Swapping residues in a minibinder against a Vibrio histidine phosphatase family protein

Target sequence: MTEIHIFRHGETQWNLEHRAQGSLDSKLTALGRTQAKDARVKIIGVSFDVAFTSTSERAYQTAEILLADQPTPIHPLDKLKEIDMGIWEGMTYEEIQQRYPVEYHNFWNKPSCYKPLGGERFEELEQRAVTVLDEITAEHSGKTILLISHAGFIKTLINTLLGRPIDEIWAKPYTSNLTHSVIKRELEGEYHVMKYCDHPWGSGC

Starting binder sequence: QSVDEMSDGEQQNYGERLFGEFRRYLREKYGEEDAEEIMVLLYRKMQSNEAIRQFLLRQGDDLEKLADAVMALLFGN

A model of the two together, with the target as the first chain:
């Protein structure tokens, strides 16, 4: 049984500025660092064999803080990055809504219809997320693994593992920085979602 | 009338009406429990950053547009 814990990174400067980050980056705020420290209560009694983070600095810094009391090796992986939002990256969400109203609405309400300008479709993110999870768990079978990633990545991954339509990616549970999800993988390759963005899921005990 | 042209008292009154209407919108779409969860998260963000309140007020009274803005705040990728 492989156990996977997934956290969303802490608050960043662009979160405060309401800017789309995607594959670009900004620094954790003081609150973002505090969020990561406080989230240690969610992993009390859990010893991680290995951690993987998005290559975004916000994710790596979050992992360093979260794991300050454990000697767990931390490996950045590019495939754990947020959805590539193309030309939206660096724009405020207000600017995006004003300039690209149809695609902005689709992004949140009808992901299957969202057509990025220079970025990823949600279907591409779905395939990337499942692929990297399969690769990590195959290499680290039987281990307890920490992942630090982003809201879009996490919601897309777990939505897919639950067999839900792509247009339900943003459905509940709702999330904030440092939400915690837990997945288990059996040797025969099935995934079981035990916790989804801080909410116990199914009969996951 | 633009939110930037409102007095502080006018903004407070407008905000109370808008977020009251938004809570009812969410309740109808997602149920009482989900609406309350979203509103709690939203109020926490507004308490920590006044710019969030101003951003939300500037979305206006189009509740679908406000919902999209709230999704951006909650999932701020």
């Amino acid at each position: 049984m492989t156990e996977i814990h997934i956290f969303r990174h802490g608050e960043t400067q662009w979160n405060l500025e309401h800017r789309a980050q995607g594959s670009l980056d900004s620094k954790l705020t003081a609150l973002g660092r505090t969020q990561a420290k406080d989230a240690r209560v969610k992993i009390i009694g859990v010893s991680f064999d290995v951690a993987f983070t998005s290559t975004s600095e916000r994710a790596y810094q979050t992992a360093e803080i979260l794991l300050a009391d454990q000697p767990t090796p931390i490996h950045p992986l590019d495939k754990l990055k947020e959805i590539d939002m193309g030309i939206w990256e660096g724009m405020t969400y207000e600017e995006i809504q004003q300039r690209y109203p149809v695609e902005y609405h689709n992004f949140w309400n009808k992901p299957s219809c969202y057509k990025p300008l220079g970025g990823e479709r949600f279907e591409e993110l779905e395939q990337r997320a499942v692929t990297v999870l399969d690769e990590i768990t195959a290499e680290h079978s039987g281990k307890t693994i920490l992942l630090i990633s982003h809201a879009g990545f996490i919601k897309t991954l777990i939505n897919t593992l639950l067999g839900r339509p792509i247009d339900e990616i943003w459905a509940k549970p709702y999330t904030s920085n440092l939400t915690h999800s837990v997945i288990k993988r059996e040797l025969e390759g099935e995934y079981h979602v035990m916790k989804y963005c801080d909410h116990p899921w199914g009969s996951g005990c | 009338q633009s939110v930037d042209e409102m007095s502080d008292g006018e903004q407070q009154n407008y905000g109370e009406r808008l977020f009251g209407e938004f809570r009812r919108y969410l309740r109808e779409k997602y149920g009482e429990e989900d609406a309350e969860e979203i509103m709690v998260l939203l109020y926490r963000k507004m308490q920590s950053n006044e710019a969030i309140r101003q951003f939300l007020l500037r979305q206006g009274d189009d509740l679908e547009k406000l919902a999209d803005a709230v999704m951006a705040l909650l999932f701020g990728n």

The 77-residue binder initially lays its fourth helix against target Tyr93, Tyr104, His105 and Trp108. Its tail reaches target Arg8, Asn15 and Gln21, while its second and third helices meet target Tyr174 and His18, respectively. All structures and effects here come from prediction and may not reflect real binding. Swaps are always in the binder, and each variant is compared with the parent sequence, the best design so far.

Binder Ala51 grazes target His18, binder Arg58 forms a salt bridge with target Glu94, and binder Glu64 rests on target His105. Would p.Ala51Trp/p.Arg58Lys/p.Glu64Arg lose grip on the target? Yes, its predicted grip loosens greatly. No reliable pose emerges, so contacts cannot reveal which swap is responsible.

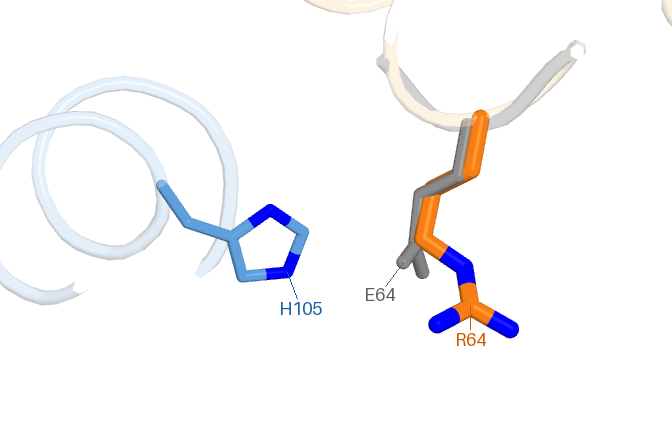
p.Glu64Arg near target His105, overlaid on the parent's pose, with the old side chain gray, the new one orange and target residues blue. Only one of the repeated predictions is pictured each time, with dashes for its possible hydrogen bonds; the text goes by what most predictions agree on, which may be fewer bonds.

Binder Ala72 touches target Tyr93 and Trp108, and binder Gly76 hydrogen-bonds through its backbone to target Arg8 and Asn15. What would you expect from p.Ala72Trp/p.Gly76Ala? Expect much weaker binding. The binder's placement becomes uncertain, leaving the cause unclear.

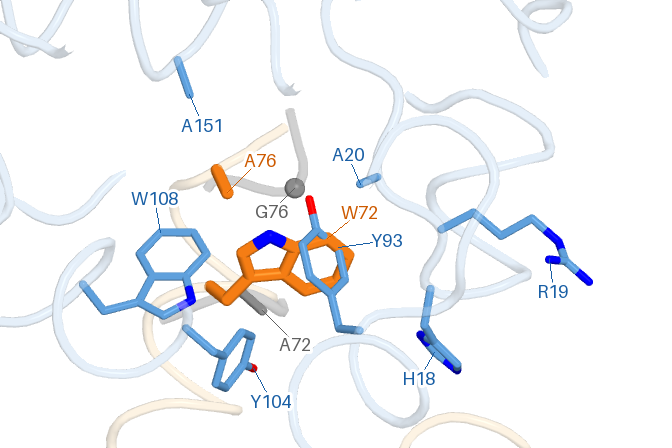
p.Ala72Trp/p.Gly76Ala overlaid on the parent's pose, near target His18, Tyr93, Tyr104 and Trp108.

Binder Ser48 and Arg53 have no steady partners, while binder Ala51 and Gln59 brush target His18 and Gln97. What's the likely effect of p.Ser48Lys/p.Ala51Ser/p.Arg53Tyr/p.Gln59Tyr? A predicted loss in binding. The pose becomes unreliable, which such sparse original contacts do not explain.

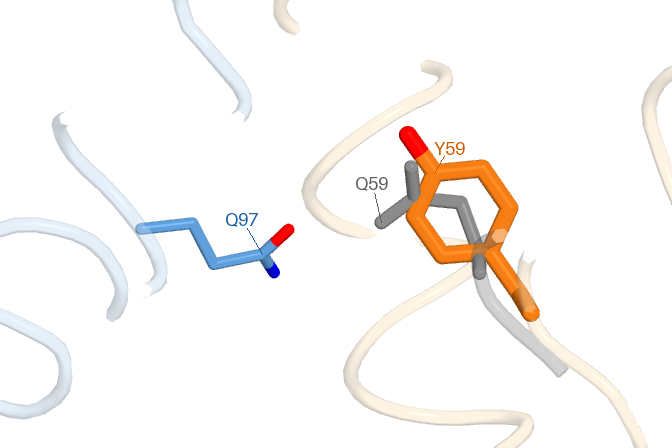
p.Gln59Tyr beside target Gln97.

Binder Leu41, Asn49 and Leu73 meet target Tyr174, Leu16 (faintly) and His18, and binder Gly76 bonds to target Arg8 and Asn15. Would p.Leu41Tyr/p.Asn49Phe/p.Leu73Gln/p.Gly76Asn lose grip? Yes, its modelled grip loosens. The binder shifts pose, with its Phe49 against target Glu11, Leu31, Gln35 and Asn177 and the other three new residues unpartnered. The new patch apparently cannot replace the old.

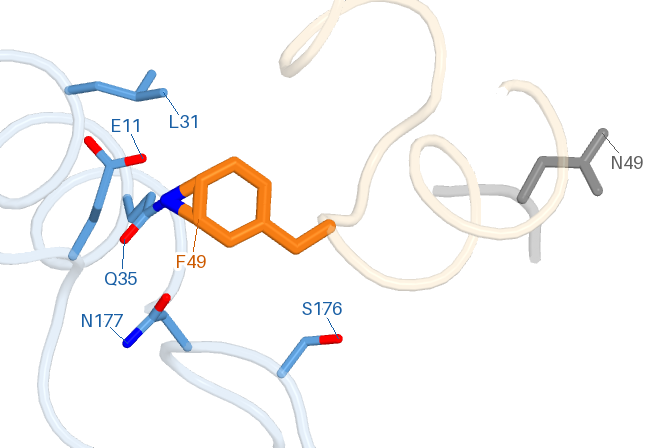
p.Asn49Phe near target Glu11, Leu31, Gln35 and Asn177, with the old binder overlaid on the new pose.

Binder Phe55 and, lightly, Ala51 touch target His18, while binder Asp61 has no steady contact. What would you expect from p.Ala51Pro/p.Phe55Trp/p.Asp61Ser? Expect weaker binding, with no dependable pose. Proline lacks a backbone amide hydrogen and may disturb the third helix.

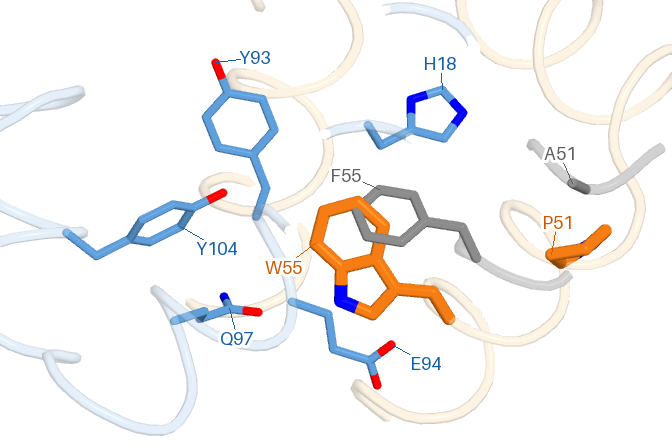
p.Ala51Pro/p.Phe55Trp near target His18, Tyr93 and Glu94.

Binder Glu64 touches target His105, and binder Phe75 nestles among target Trp108, Ala151, Lys155, Trp170, Tyr174 and Thr175. What's the likely effect of p.Glu64Gln/p.Phe75Asp? A large predicted loss, without a settled pose. Putting a charge in place of a ring in this largely nonpolar pocket is the plausible cause.

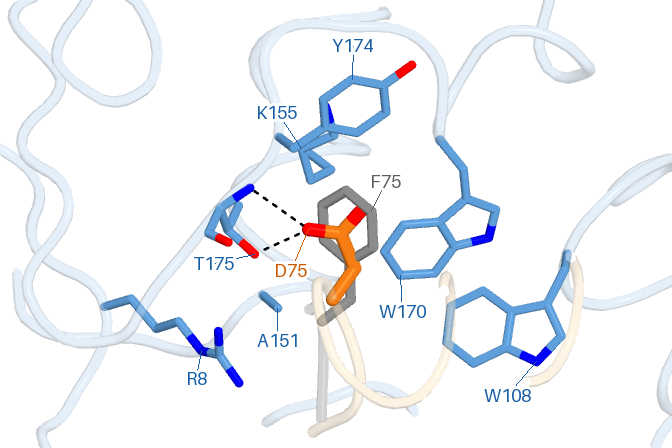
p.Phe75Asp among target Trp108, Trp170 and Tyr174.

Binder Leu41, Glu64 and Ala69 touch target Tyr174, His105 and, just slightly, Tyr104. Would p.Leu41Lys/p.Glu64Asp/p.Ala69Gly lose grip? Yes, its predicted grip loosens sharply, and its position is uncertain. Glycine may destabilize the fourth helix, and lysine may suit the tyrosine contact less well than leucine.

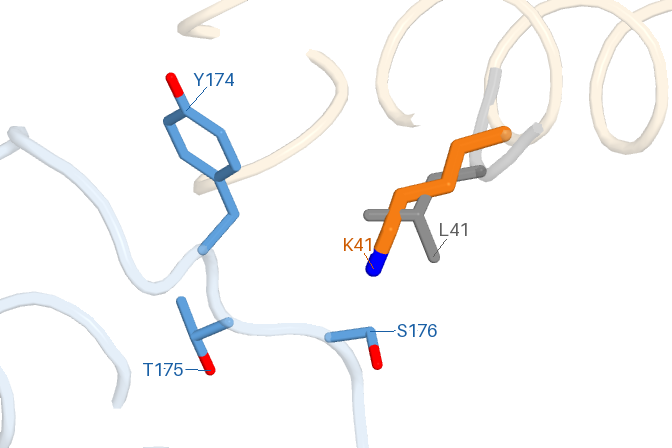
p.Leu41Lys near target Tyr174, Thr175 and Ser176.

Binder Ser48 is unpartnered, binder Ala69 grazes target Tyr104, and binder Ala72 touches target Tyr93 and Trp108. Binder Asn77 bonds to target Gln21 and rests on target Glu82. What would you expect from p.Ser48Arg/p.Ala69Ser/p.Ala72Trp/p.Asn77Asp? Expect stronger binding, making this the parent sequence.

Binder Trp72 fills a hollow lined by target Met85, Trp88, Tyr93, Tyr104, Phe107 and Trp108. Binder Asp77 forms salt bridges with target Arg8 and Arg58 and hydrogen bonds with target His9 and His150, a pocket that seems to suit an acid despite target Glu82 nearby. Binder Arg48 pairs with target Glu11, and binder Ser69 bonds to target Gln97 and Tyr104. Together these presumably outweigh contacts lost by binder Leu41, Phe55 and Met71, though no swap earns sole credit.

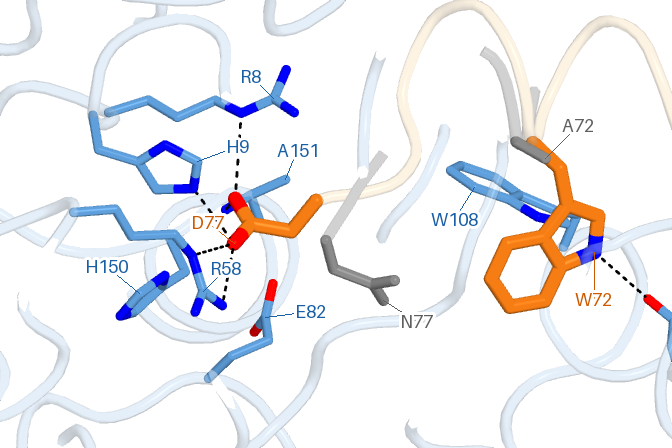
p.Ala72Trp/p.Asn77Asp with target Arg8, His9, Arg58, Tyr104, Trp108 and His150.

Binder Trp72 now occupies that hollow, and binder Gly76 bonds to target Arg8. What's the likely effect of p.Trp72Ala/p.Gly76Ala? A predicted loss. Binder Ala76 adds contact with target Tyr93 and Trp108, but binder Ala72 cannot reach target Met85, Trp88 or Phe107. The emptied space probably costs more than a methyl group repays.

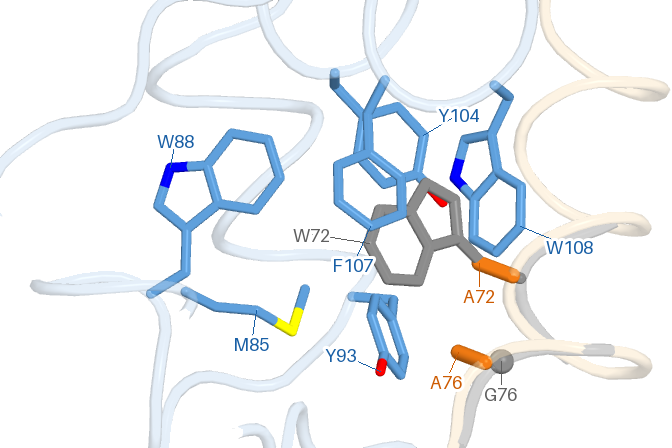
p.Trp72Ala/p.Gly76Ala with target Met85, Trp88, Tyr93, Phe107 and Trp108.

Binder Leu41 skims target Ser176, binder Arg58 pairs with target Glu94, and binder Leu73 lies against target His18 and Tyr93. Would p.Leu41Ile/p.Arg58Glu/p.Leu73Met lose grip? Yes, its computed grip loosens greatly, leaving no trustworthy pose. Turning a salt bridge into two facing acids may contribute.

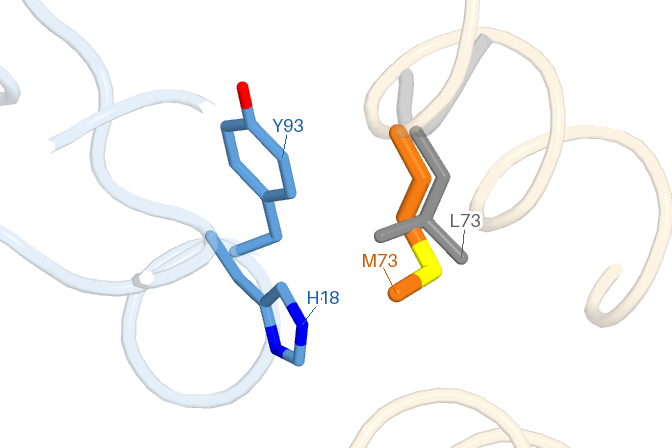
p.Leu73Met beside target His18 and Tyr93.

Binder Gln59 hydrogen-bonds to target Gln97, and binder Met71 touches target Trp108. What would you expect from p.Gln59Leu/p.Met71Phe? Expect stronger binding, so both swaps join the parent sequence. Binder Phe71 contacts target Trp108 and Tyr174. This aromatic packing may outweigh the hydrogen bonds to target Gln97 lost at binder positions 59 and 69.

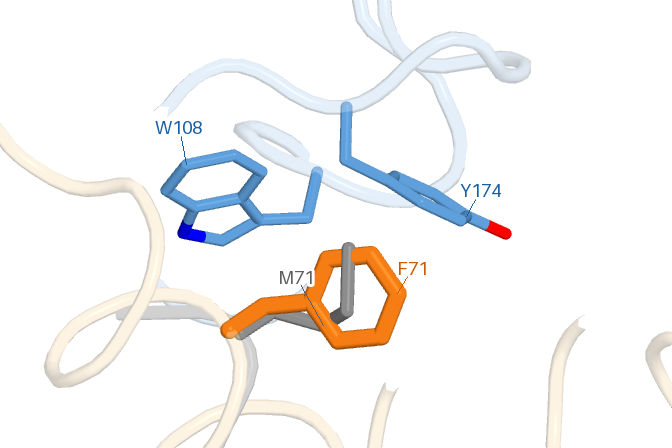
p.Met71Phe with target Trp108 and Tyr174.

Binder Leu59 grazes target Gln97, binder Trp72 fills its hollow, and binder Gly76 bonds to target Arg8. What's the likely effect of p.Leu59Gln/p.Trp72Ala/p.Gly76Ala? A predicted loss. Binder Gln59 makes only glancing contacts, and binder Ala76 reaches target Tyr93 and Trp108. Target Met85, Trp88 and Phe107 again lose their partner, suggesting that the tryptophan's bulk matters.

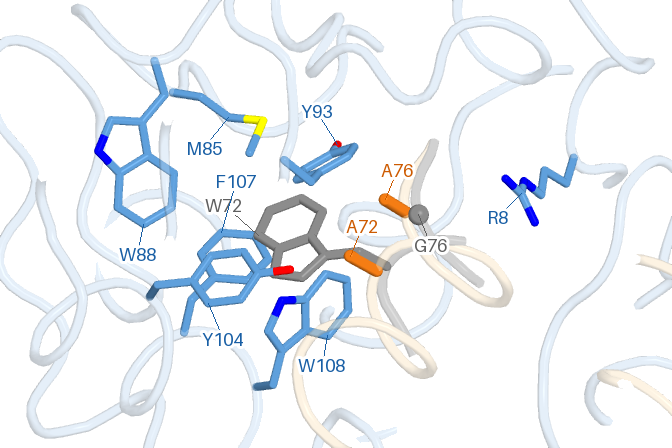
p.Trp72Ala/p.Gly76Ala with target Arg8, Met85, Trp88 and Phe107.

Binder Asp34 bonds to target Lys172 and Tyr174, binder Glu37 brushes that tyrosine, binder Glu64 touches target His105, and binder Asp77 pairs with target Arg8 and Arg58. Would p.Asp34Glu/p.Glu37Tyr/p.Glu64Gln/p.Asp77Asn lose grip? Yes, its predicted grip loosens. The pose changes, and none of the four new residues finds a steady partner. Neutralizing the tail's side chain may release an anchor.

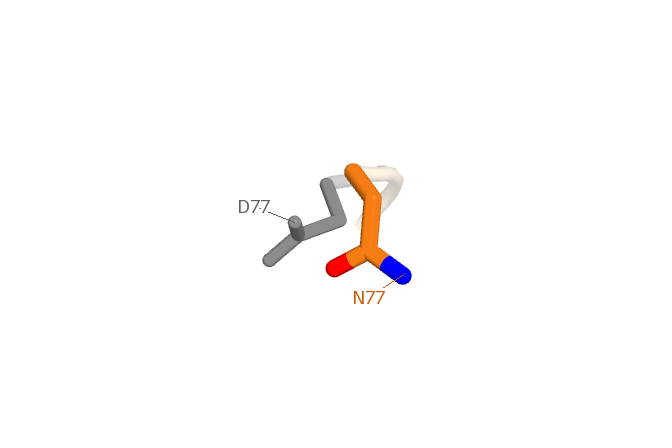
p.Asp77Asn, with the old binder overlaid on the new pose and no target residue close enough to draw.

Binder Gln12 has no steady contact, binder Ala51 grazes target His18, and binder Gly76 bonds to target Arg8. What would you expect from p.Gln12Glu/p.Ala51Ser/p.Gly76Ala? Expect stronger binding, and all three carry forward. Binder Ala76 keeps the backbone bond and packs against target Tyr93 and Trp108, while the other two swaps add no contacts. Its methyl group may help here, although alanines at 76 and tryptophan at 72 fared badly together in the starting sequence. The surrounding residues, perhaps binder Asp77, seem to matter.

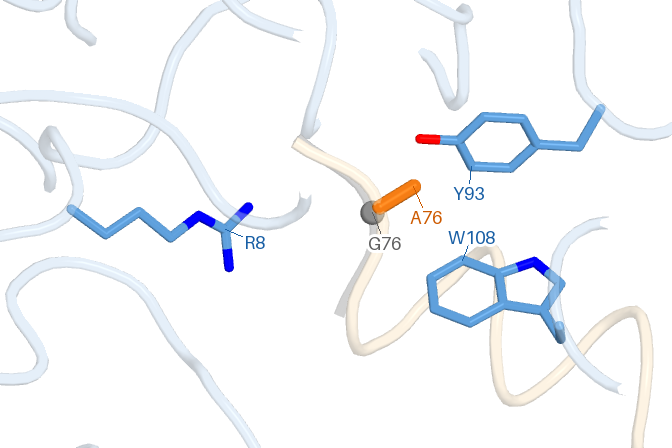
p.Gly76Ala with target Arg8, Tyr93 and Trp108.

Binder Glu33 skims target Lys172, and binder Asp68 rests on target Tyr104 and hydrogen-bonds to target His105 and Asn109. What's the likely effect of p.Glu33Asp/p.Asp68His? A large predicted loss, with no reliable pose. A bulkier histidine probably cannot reproduce the carboxylate's bonds.

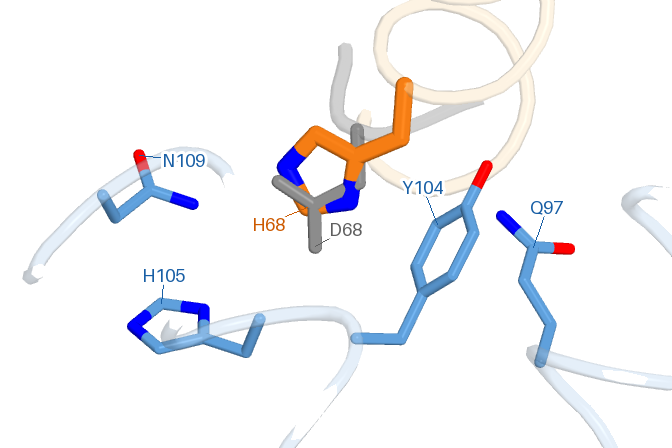
p.Asp68His near target Tyr104, His105 and Asn109.

Binder Phe22 has no steady target contact, and binder Leu59 grazes target Gln97. Would p.Phe22Leu/p.Leu59Met lose grip? No, its predicted grip tightens, and it becomes the parent sequence. Binder Met59 settles against target Gln97, perhaps through its longer reach, and binder Phe55 gains target Tyr93. Binder Leu22 remains unpartnered, while binder Arg48 and Asn49 lose bonds to target Glu11 and His18.

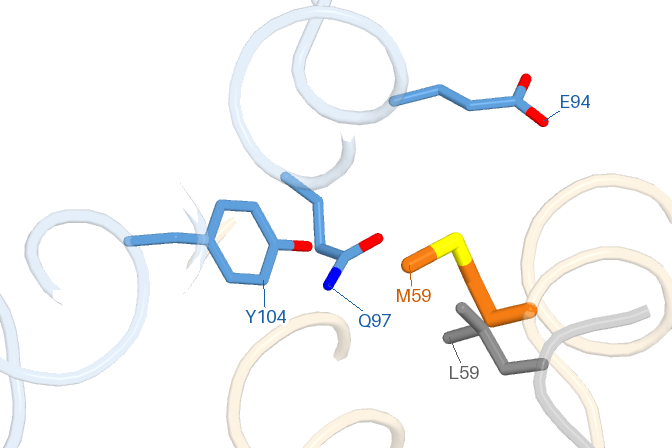
p.Leu59Met near target Glu94, Gln97 and Tyr104.

Binder Glu64 touches target His105, binder Lys65 touches target Gln97, and binder Leu73 meets target His18 and Tyr93. What would you expect from p.Glu64Asp/p.Lys65Gln/p.Leu73Tyr? Expect weaker binding. Binder Gln65 bonds to target Gln97 and binder Tyr73 keeps both neighbors, but the shorter binder Asp64 loses its contact. Binder Phe55 and Arg58 also let go of target Tyr93 and Glu94, losses that may outweigh the bonds regained by binder Arg48 and Asn49.

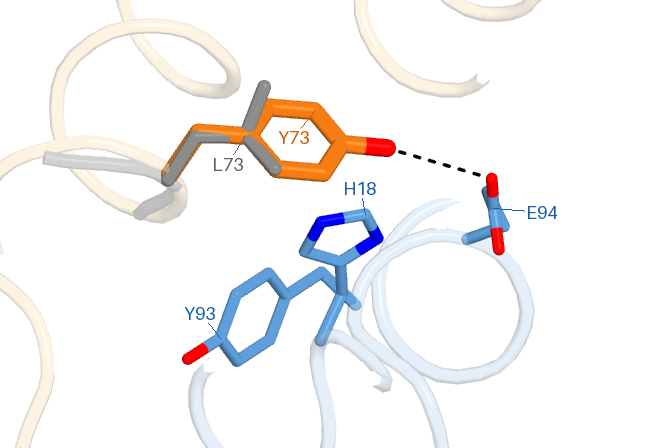
p.Leu73Tyr with target His18, Tyr93 and Glu94.

The best design is the parent sequence formed by p.Phe22Leu/p.Leu59Met, with a confidently modelled interface and far better predicted binding than the start.

Final binder sequence: QSVDEMSDGEQENYGERLFGELRRYLREKYGEEDAEEIMVLLYRKMQRNESIRQFLLRMGDDLEKLADSVFWLLFAD

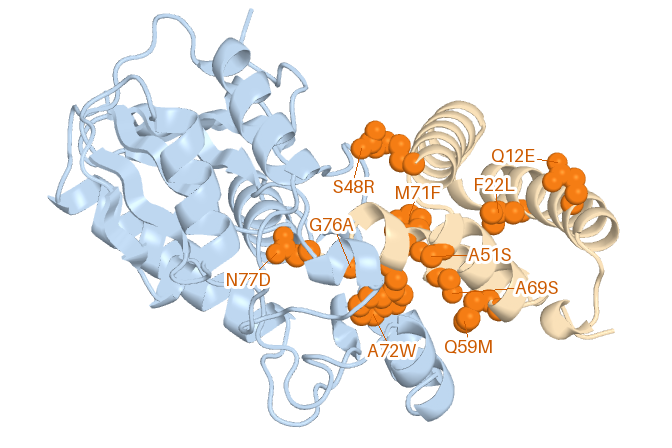
The final complex, with the target pale blue, the binder pale orange and side chains that differ from the start as orange spheres.

For this target, the predictions favor an interface carried by the binder's fourth helix and tail: a large aromatic at 72 for the hollow, phenylalanines at 71 and 75 against target Trp108 and Tyr174, and an acid at 77 for target Arg8 and Arg58. With those present, they favor a small alanine at 76. Support comes from binder Asp68 at target His105 and Asn109, binder Arg58 at target Glu94, binder Asp34 at target Lys172, and binder Met59, Glu64 and Leu73. They argue against shrinking 72, neutralizing 77, charging 75, replacing Asp68, reversing the charge at 58, or putting proline or glycine into the contact helices. Because every variant combines swaps, each preference remains an inference.